Client: The target is an AMP-binding protein from Burkholderiales: MQTPARPHFQFWPKRLPTAIVLPETSLWANLEVSALRYADKAAIRYFGNAITFRELEAQATALAGWLQQEAGVKKGDRVLLYMQNCPQFIVSYYAILRADAVVVPVNPMNRAEEFKHYVTDAQARVAIFTADLAAGVGQAQAELAPAERLQHLLVTQYADALPPAHAHPED

The starting minibinder is: GDDDDVELDADAFVEFVEESGGDLKAIAEYLFDIMNRYVRSVGDPEELEEFFDELLDRFEGDEQIQVLISTFRMIFYTQYHFFHH

Here is the predicted structure of the unmutated complex.
Amino acid sequence: MQTPARPHFQFWPKRLPTAIVLPETSLWANLEVSALRYADKAAIRYFGNAITFRELEAQATALAGWLQQEAGVKKGDRVLLYMQNCPQFIVSYYAILRADAVVVPVNPMNRAEEFKHYVTDAQARVAIFTADLAAGVGQAQAELAPAERLQHLLVTQYADALPPAHAHPED
Amino acid sequence: GDDDDVELDADAFVEFVEESGGDLKAIAEYLFDIMNRYVRSVGDPEELEEFFDELLDRFEGDEQIQVLISTFRMIFYTQYHFFHH
Repeated sequence: MQTPARPHFQFWPKRLPTAIVLPETSLWANLEVSALRYADKAAIRYFGNAITFRELEAQATALAGWLQQEAGVKKGDRVLLYMQNCPQFIVSYYAILRADAVVVPVNPMNRAEEFKHYVTDAQARVAIFTADLAAGVGQAQAELAPAERLQHLLVTQYADALPPAHAHPED
Repeated sequence: GDDDDVELDADAFVEFVEESGGDLKAIAEYLFDIMNRYVRSVGDPEELEEFFDELLDRFEGDEQIQVLISTFRMIFYTQYHFFHH
């Protein structure tokens, strides 16, 4: 099997590489393979904690189930992913892909006004975000017209990914 | 301190809403602060649910504030249902 290196990309059209069109499907498949081959190896390291490939696949699968069964996410639906780079971001990213949905990443530096535009532009019904952003999400929801509002909200804690000494309740 | 537990006080919230002139940003920050501090204080999730129910009753007819309260209720429920159980 070829191990495609950087030379592969030298021959790709510069405007719209085919690999970019397909990477999201490939990303989930790669996680499945890694969870089978490297189950106990660290997939994510964060402040001294590690999440193995087995754990990442299990968490993403569980979250994908919630997206499909509780939040009603269908193939092609857009899900806002509103948080900083953290393990929950990666779990959520893979979960959205597993649910056959489209990830819409929103820069966590955006405030309520900017977030509202992402909600309406993406026509999103679901957002996954960290609790530290909850005030802005609440403000955005109250300001949006009823037909534009998010229908399902999934909140995670930024501190949940920290070691116990750093995971002290947000003081 | 002995009196540092977070008290869920609907009258205080109503007063804050009035003093803020209905400023949605300020009210959202107030609700976030209450929710965050209550969770940290090892509070009873049922008490917080009842608090939100009381707030919804107190603001019947104020659509934007009800949406704000409902949004934080949804945030709290999801947080406890999926990631804290």

Consultant: All the structures and binding outcomes here come from computation, not measurement.

Client: The first mutant is Leu68Ala. The binder's Leu68, in helix 4, rests against target Gly138 and Ala142. What happens?

Consultant: It is expected to hurt, and no reliable pose emerges. Alanine probably falls short of these small target residues, leaving their surface uncovered.

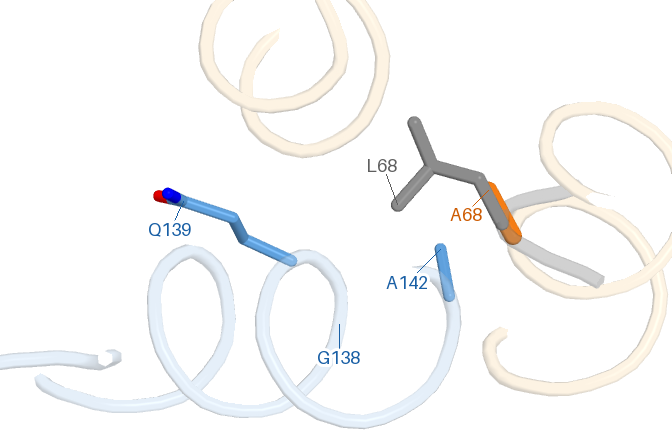
Leu68Ala, with the old side chain gray, the new one orange, and target Gly138, Gln139 and Ala142 blue. Each close-up shows one of several predicted models, with close polar atoms joined by dashes; only those that persist from model to model count as bonds in the text.

Client: And Gln64Phe? This helix 4 glutamine hydrogen-bonds to the backbone of target Ala142.

Consultant: That is also expected to hurt, with the binder's placement uncertain. Phenylalanine's side chain cannot supply that bond, which may be why.

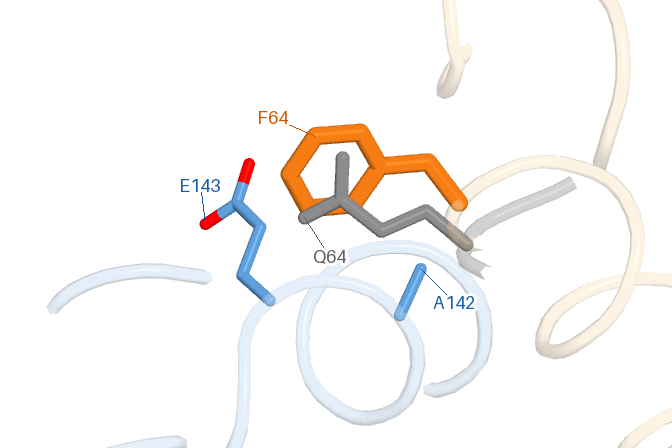
Gln64Phe beside target Ala142 and Glu143.

Client: In binder helix 2, Lys25 lies against target Gln139. What about Lys25Gly?

Consultant: This is expected to help, so the mutant becomes the incumbent, the design that further substitutions build on. Glycine only grazes Gln139. The pose shifts, parting binder Leu68 from target Ala142 and binder Phe72 from target Ala134. Removing the long side chain may let the binder settle differently, though the contacts show no obvious gain.

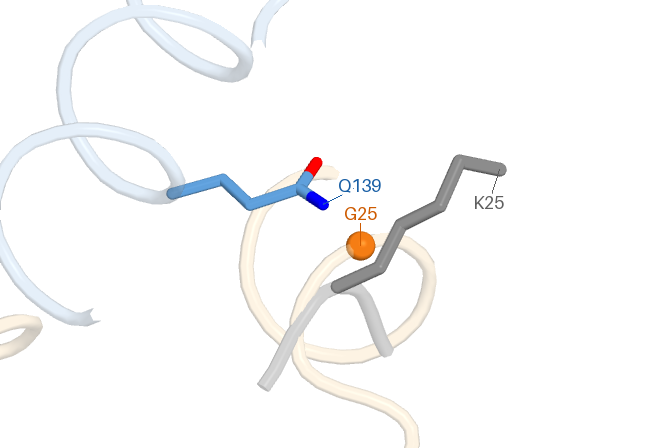
Lys25Gly beside target Gln139.

Client: Its neighbor Leu24 lightly brushes target Gln139, Ala142 and Glu143. How does Leu24Tyr fare?

Consultant: It is expected to hurt badly. There is no dependable pose; perhaps the rigid ring fits poorly beside the target helix.

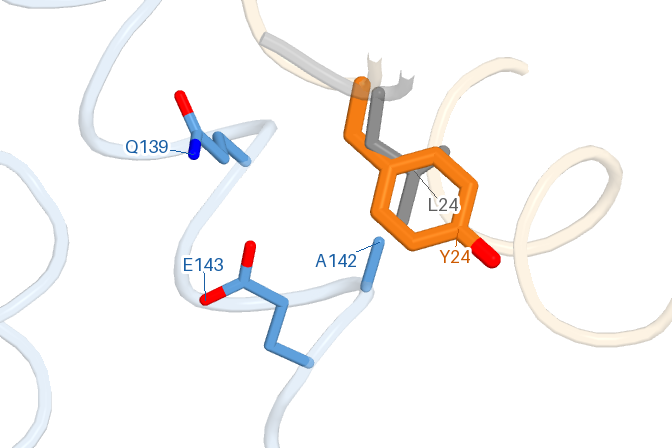
Leu24Tyr near target Gln139, Ala142 and Glu143.

Client: What of Phe83Val, at the end of helix 4, where the ring meets target Thr156?

Consultant: Expect it to hurt. Valine holds no stable target contact, probably for lack of reach. The pose shifts, and although binder Leu68 and Phe72 regain target Ala142 and Ala134 respectively, the incumbent stays.

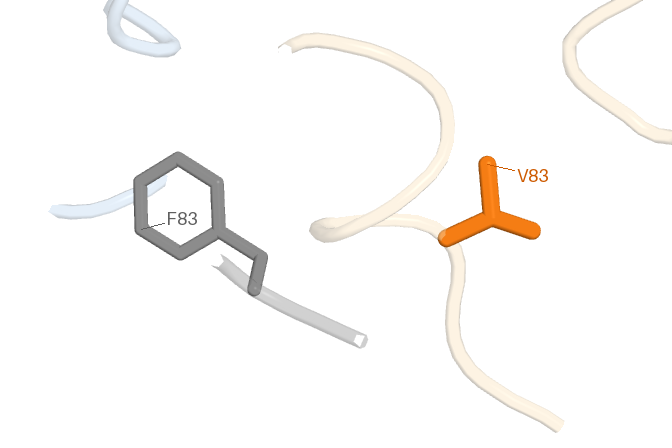
Phe83Val, with the old binder laid onto the new pose and no target residue close enough to draw.

Client: Next is Gln79Tyr in helix 4. The glutamine just skims target Val155 and Gln157.

Consultant: The substitution is expected to help and is carried forward. In a shifted pose, tyrosine sits against Val155. Its broad ring plausibly covers this hydrophobic strand residue better than a flexible amide does.

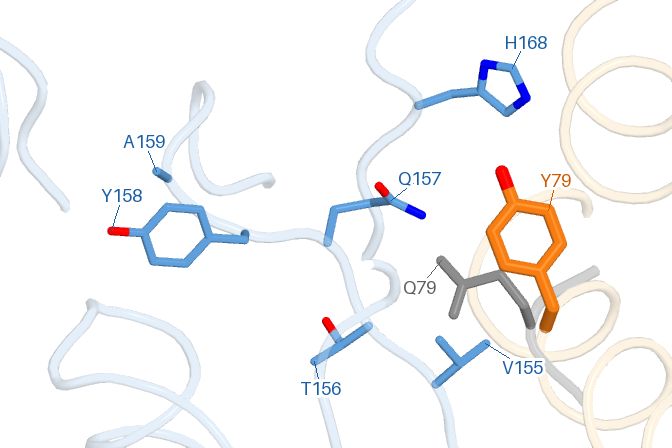
Gln79Tyr near target Val155, Thr156, Gln157 and Tyr158.

Client: Suppose Phe32Ile and Leu68Met come together? Phe32, in helix 2, touches target Ala131 and Ala134, while Leu68 touches target Gly138.

Consultant: The pair is expected to hurt greatly. Isoleucine contacts target Ala134 and Ala135, and methionine spans target Gly138 and Ala142. Those contacts don't explain the drop, and neither substitution can be blamed alone.

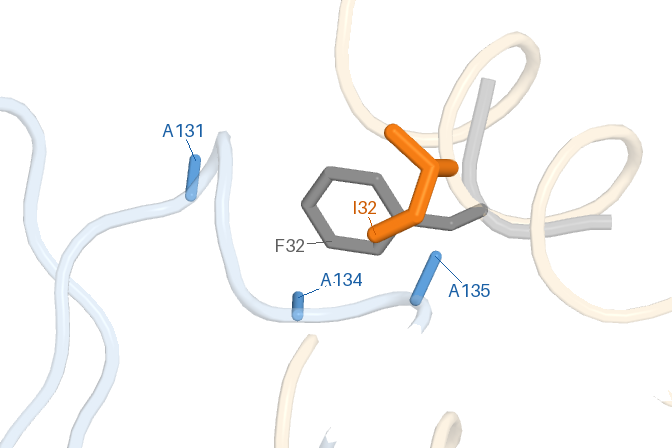
Phe32Ile beside target Ala131, Ala134 and Ala135.

Client: Back to binder Phe83, still against target Thr156. What does Phe83Lys do?

Consultant: It is expected to hurt. Lysine finds no lasting partner; elsewhere, binder Leu68 gains target Ala142 and binder Phe72 loses target Gly138. Taken with valine, this suggests that a flat ring supplies packing which neither a short branch nor a flexible, charged chain replaces.

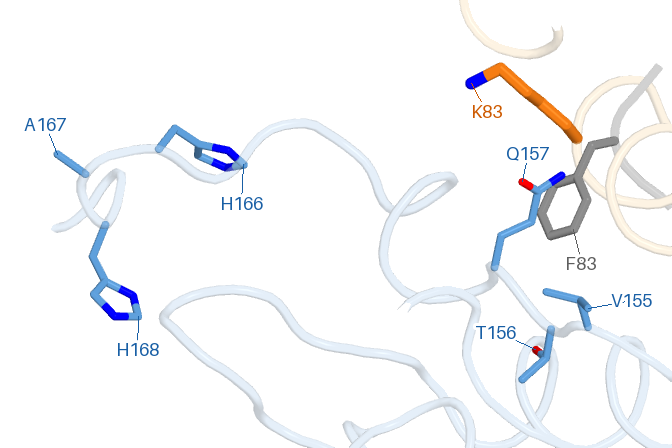
Phe83Lys near target Val155, Thr156, Gln157 and His168.

Client: And Ile75Leu? This helix 4 isoleucine sits on target strand residues Phe129, Leu153 and Val155.

Consultant: That mutant is expected to hurt severely. Leucine touches the same residues, but contacts change around it. Binder Phe82 loses target Leu154, binder Phe72 trades target Gly138 for Ala134, binder Leu68 gains target Ala142, and binder Tyr79 hydrogen-bonds to target Gln157. Isoleucine branches nearer the backbone, so this hydrophobic patch may be sensitive to shape.

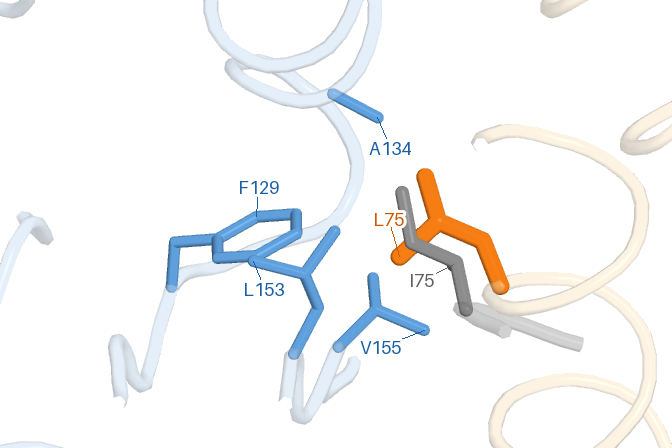
Ile75Leu among target Phe129, Ala134, Leu153 and Val155.

Client: How about Glu29Val with Thr78Gln? Glu29, in helix 2, contacts target Ala135. Thr78, in helix 4, touches target Trp66 and Leu154 and hydrogen-bonds to the backbone of target Leu153.

Consultant: Together they are expected to help, and both enter the incumbent. Valine scarcely reaches Ala135, while glutamine keeps Leu154 and bonds to the backbones of target Leu153 and Val155. Binder Phe32 gains target Ala135, binder Tyr79 gains target Ala131, binder Phe72 moves from target Gly138 to Ala134, and binder Met74 loses target His152. An amide can both donate and accept hydrogen bonds, which may suit an exposed strand edge, but this mutant cannot apportion credit.

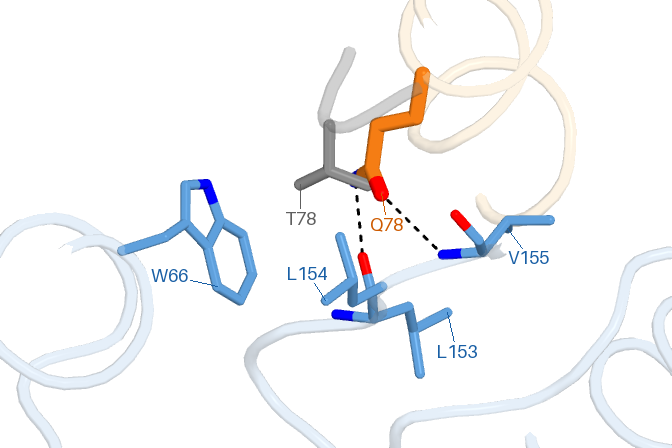
Thr78Gln beside target Trp66, Leu153, Leu154 and Val155.

Client: Then Gln78Thr, keeping Val29? It replaces the glutamine bonded to target Leu153 and Val155.

Consultant: Reverting is expected to hurt a great deal, so Gln78 stays. Threonine retains the Leu153 bond and its contact with target Leu154, but lacks the Val155 bond. Binder Phe32 also loses target Ala135, and binder Phe82 loses target Val155. This isolates glutamine's contribution, probably through its longer reach along the strand.

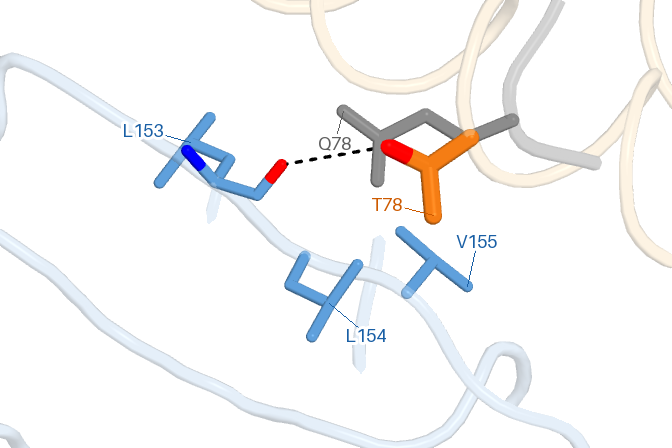
Gln78Thr beside target Leu153, Leu154 and Val155.

Client: Binder Leu24 now rests on target Ala142 and Glu143. What about Leu24Phe?

Consultant: Expect it to hurt sharply. The ring keeps both contacts, while binder Leu68 gains target Ala142 and binder Phe32 loses target Ala135. Since phenylalanine lacks tyrosine's hydroxyl, ring bulk looks like their shared problem.

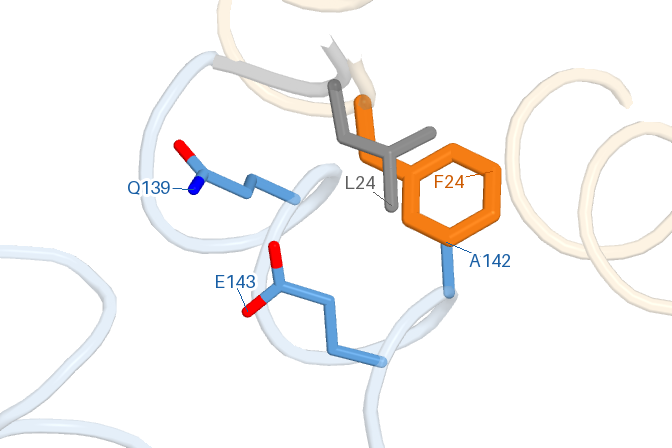
Leu24Phe near target Gln139, Ala142 and Glu143.

Client: And Ala28Glu with Met74Leu? Ala28, in helix 2, touches target Ala135; Met74, in helix 4, touches target Leu153.

Consultant: This combination is expected to hurt. The binder adopts a different pose, with Glu28 against target Asn30 and hydrogen-bonded to target Ser34 and Tyr94. Leu74 meets target Trp12, Leu16, Phe89 and Pro105. A larger, charged residue may not fit against Ala135, though the two effects cannot be separated.

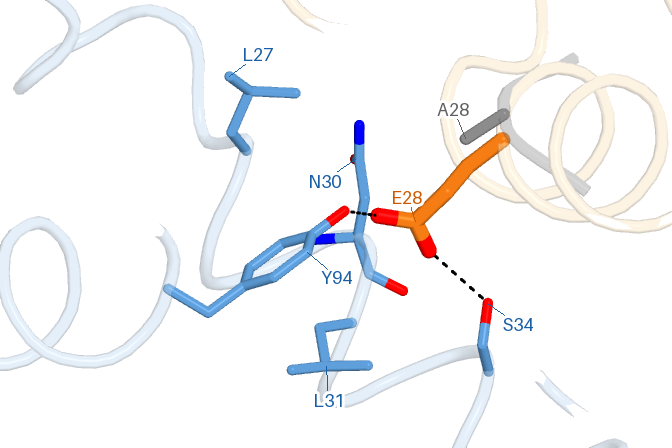
Ala28Glu near target Asn30, Ser34 and Tyr94, with the old binder laid onto the new pose.

Client: What does Phe32Ala do? The ring currently covers target Ala131, Asp132, Ala134 and Ala135.

Consultant: It is expected to help greatly, giving a new incumbent. Alanine keeps Ala134 and Ala135. Binder Asn36 now touches target Ala131 and hydrogen-bonds to its backbone, and binder Leu68 regains target Ala142. A small side chain probably lets the helices nestle closer. That apparently outweighs binder Tyr79 leaving Ala131, and binder Gln78 losing its contact with target Leu154 and its bond to target Val155.

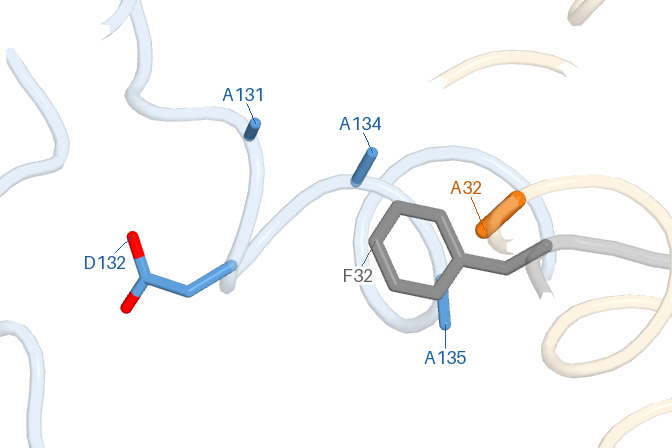
Phe32Ala beside target Ala131, Asp132, Ala134 and Ala135.

Client: And Leu24Trp, with the binder's leucine now only grazing target Ala142 and Glu143?

Consultant: Tryptophan is expected to hurt substantially. It lies against Ala142, and binder Tyr79 gains a hydrogen bond to target Gln157. However, binder Gln64 loses its bond to the Ala142 backbone, and binder Val67 leaves target Gln141. Again, an aromatic ring here seems to disturb the surrounding fit.

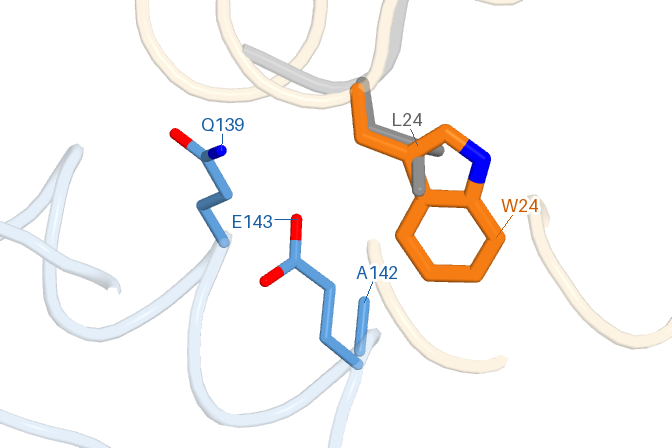
Leu24Trp near target Gln139, Ala142 and Glu143.

Client: What about Arg40His in helix 2? Arginine makes only glancing contact with target Gln157, in a loop.

Consultant: It is expected to make little difference, so the incumbent stands. Histidine touches Gln157 and hydrogen-bonds to it, but binder Gln64 loses its bond to target Ala142. The gain and loss may cancel.

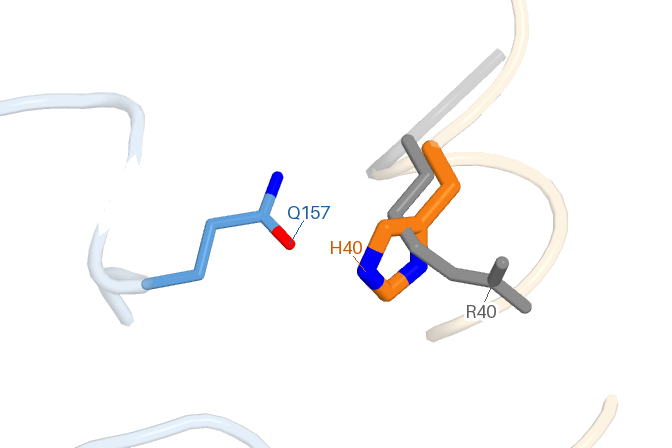
Arg40His beside target Gln157.

Client: Which design comes out best overall?

Consultant: The one carrying Lys25Gly, Glu29Val, Phe32Ala, Thr78Gln and Gln79Tyr. It is predicted to be far better than the start, with a confidently modelled interface: GDDDDVELDADAFVEFVEESGGDLGAIAVYLADIMNRYVRSVGDPEELEEFFDELLDRFEGDEQIQVLISTFRMIFYQYYHFFHH

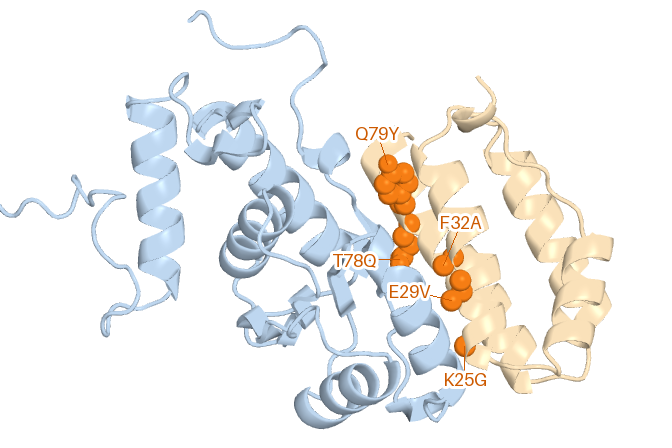
The final complex, with the target pale blue, the binder pale orange and side chains that differ from the start as orange spheres.

Client: So what does this target want from a binder?

Consultant: The predictions favor a helix 4 that lays well-shaped hydrophobic side chains along the target's strands. Binder Ile75 covers target Phe129, Leu153 and Val155, and binder Phe82 meets target Leu63, Trp66 and Leu154. Aromatics are favored at binder positions 79 and 83, against target Val155 and Thr156 respectively, with Tyr79 also hydrogen-bonding to target Asp160.

Facing the target's alanine-rich helix, they favor small residues on binder helix 2, namely Gly25, Ala28 and Ala32, while binder Leu68 reaches over to target Gly138 and Ala142. Amides secure the target's backbone: binder Asn36, Gln64 and Gln78 bond to target Ala131, Ala142 and Leu153 respectively.

On the binder, the predictions argue against aromatics at 24, phenylalanine at 64, alanine at 68, leucine at 75, threonine at 78, and valine or lysine at 83.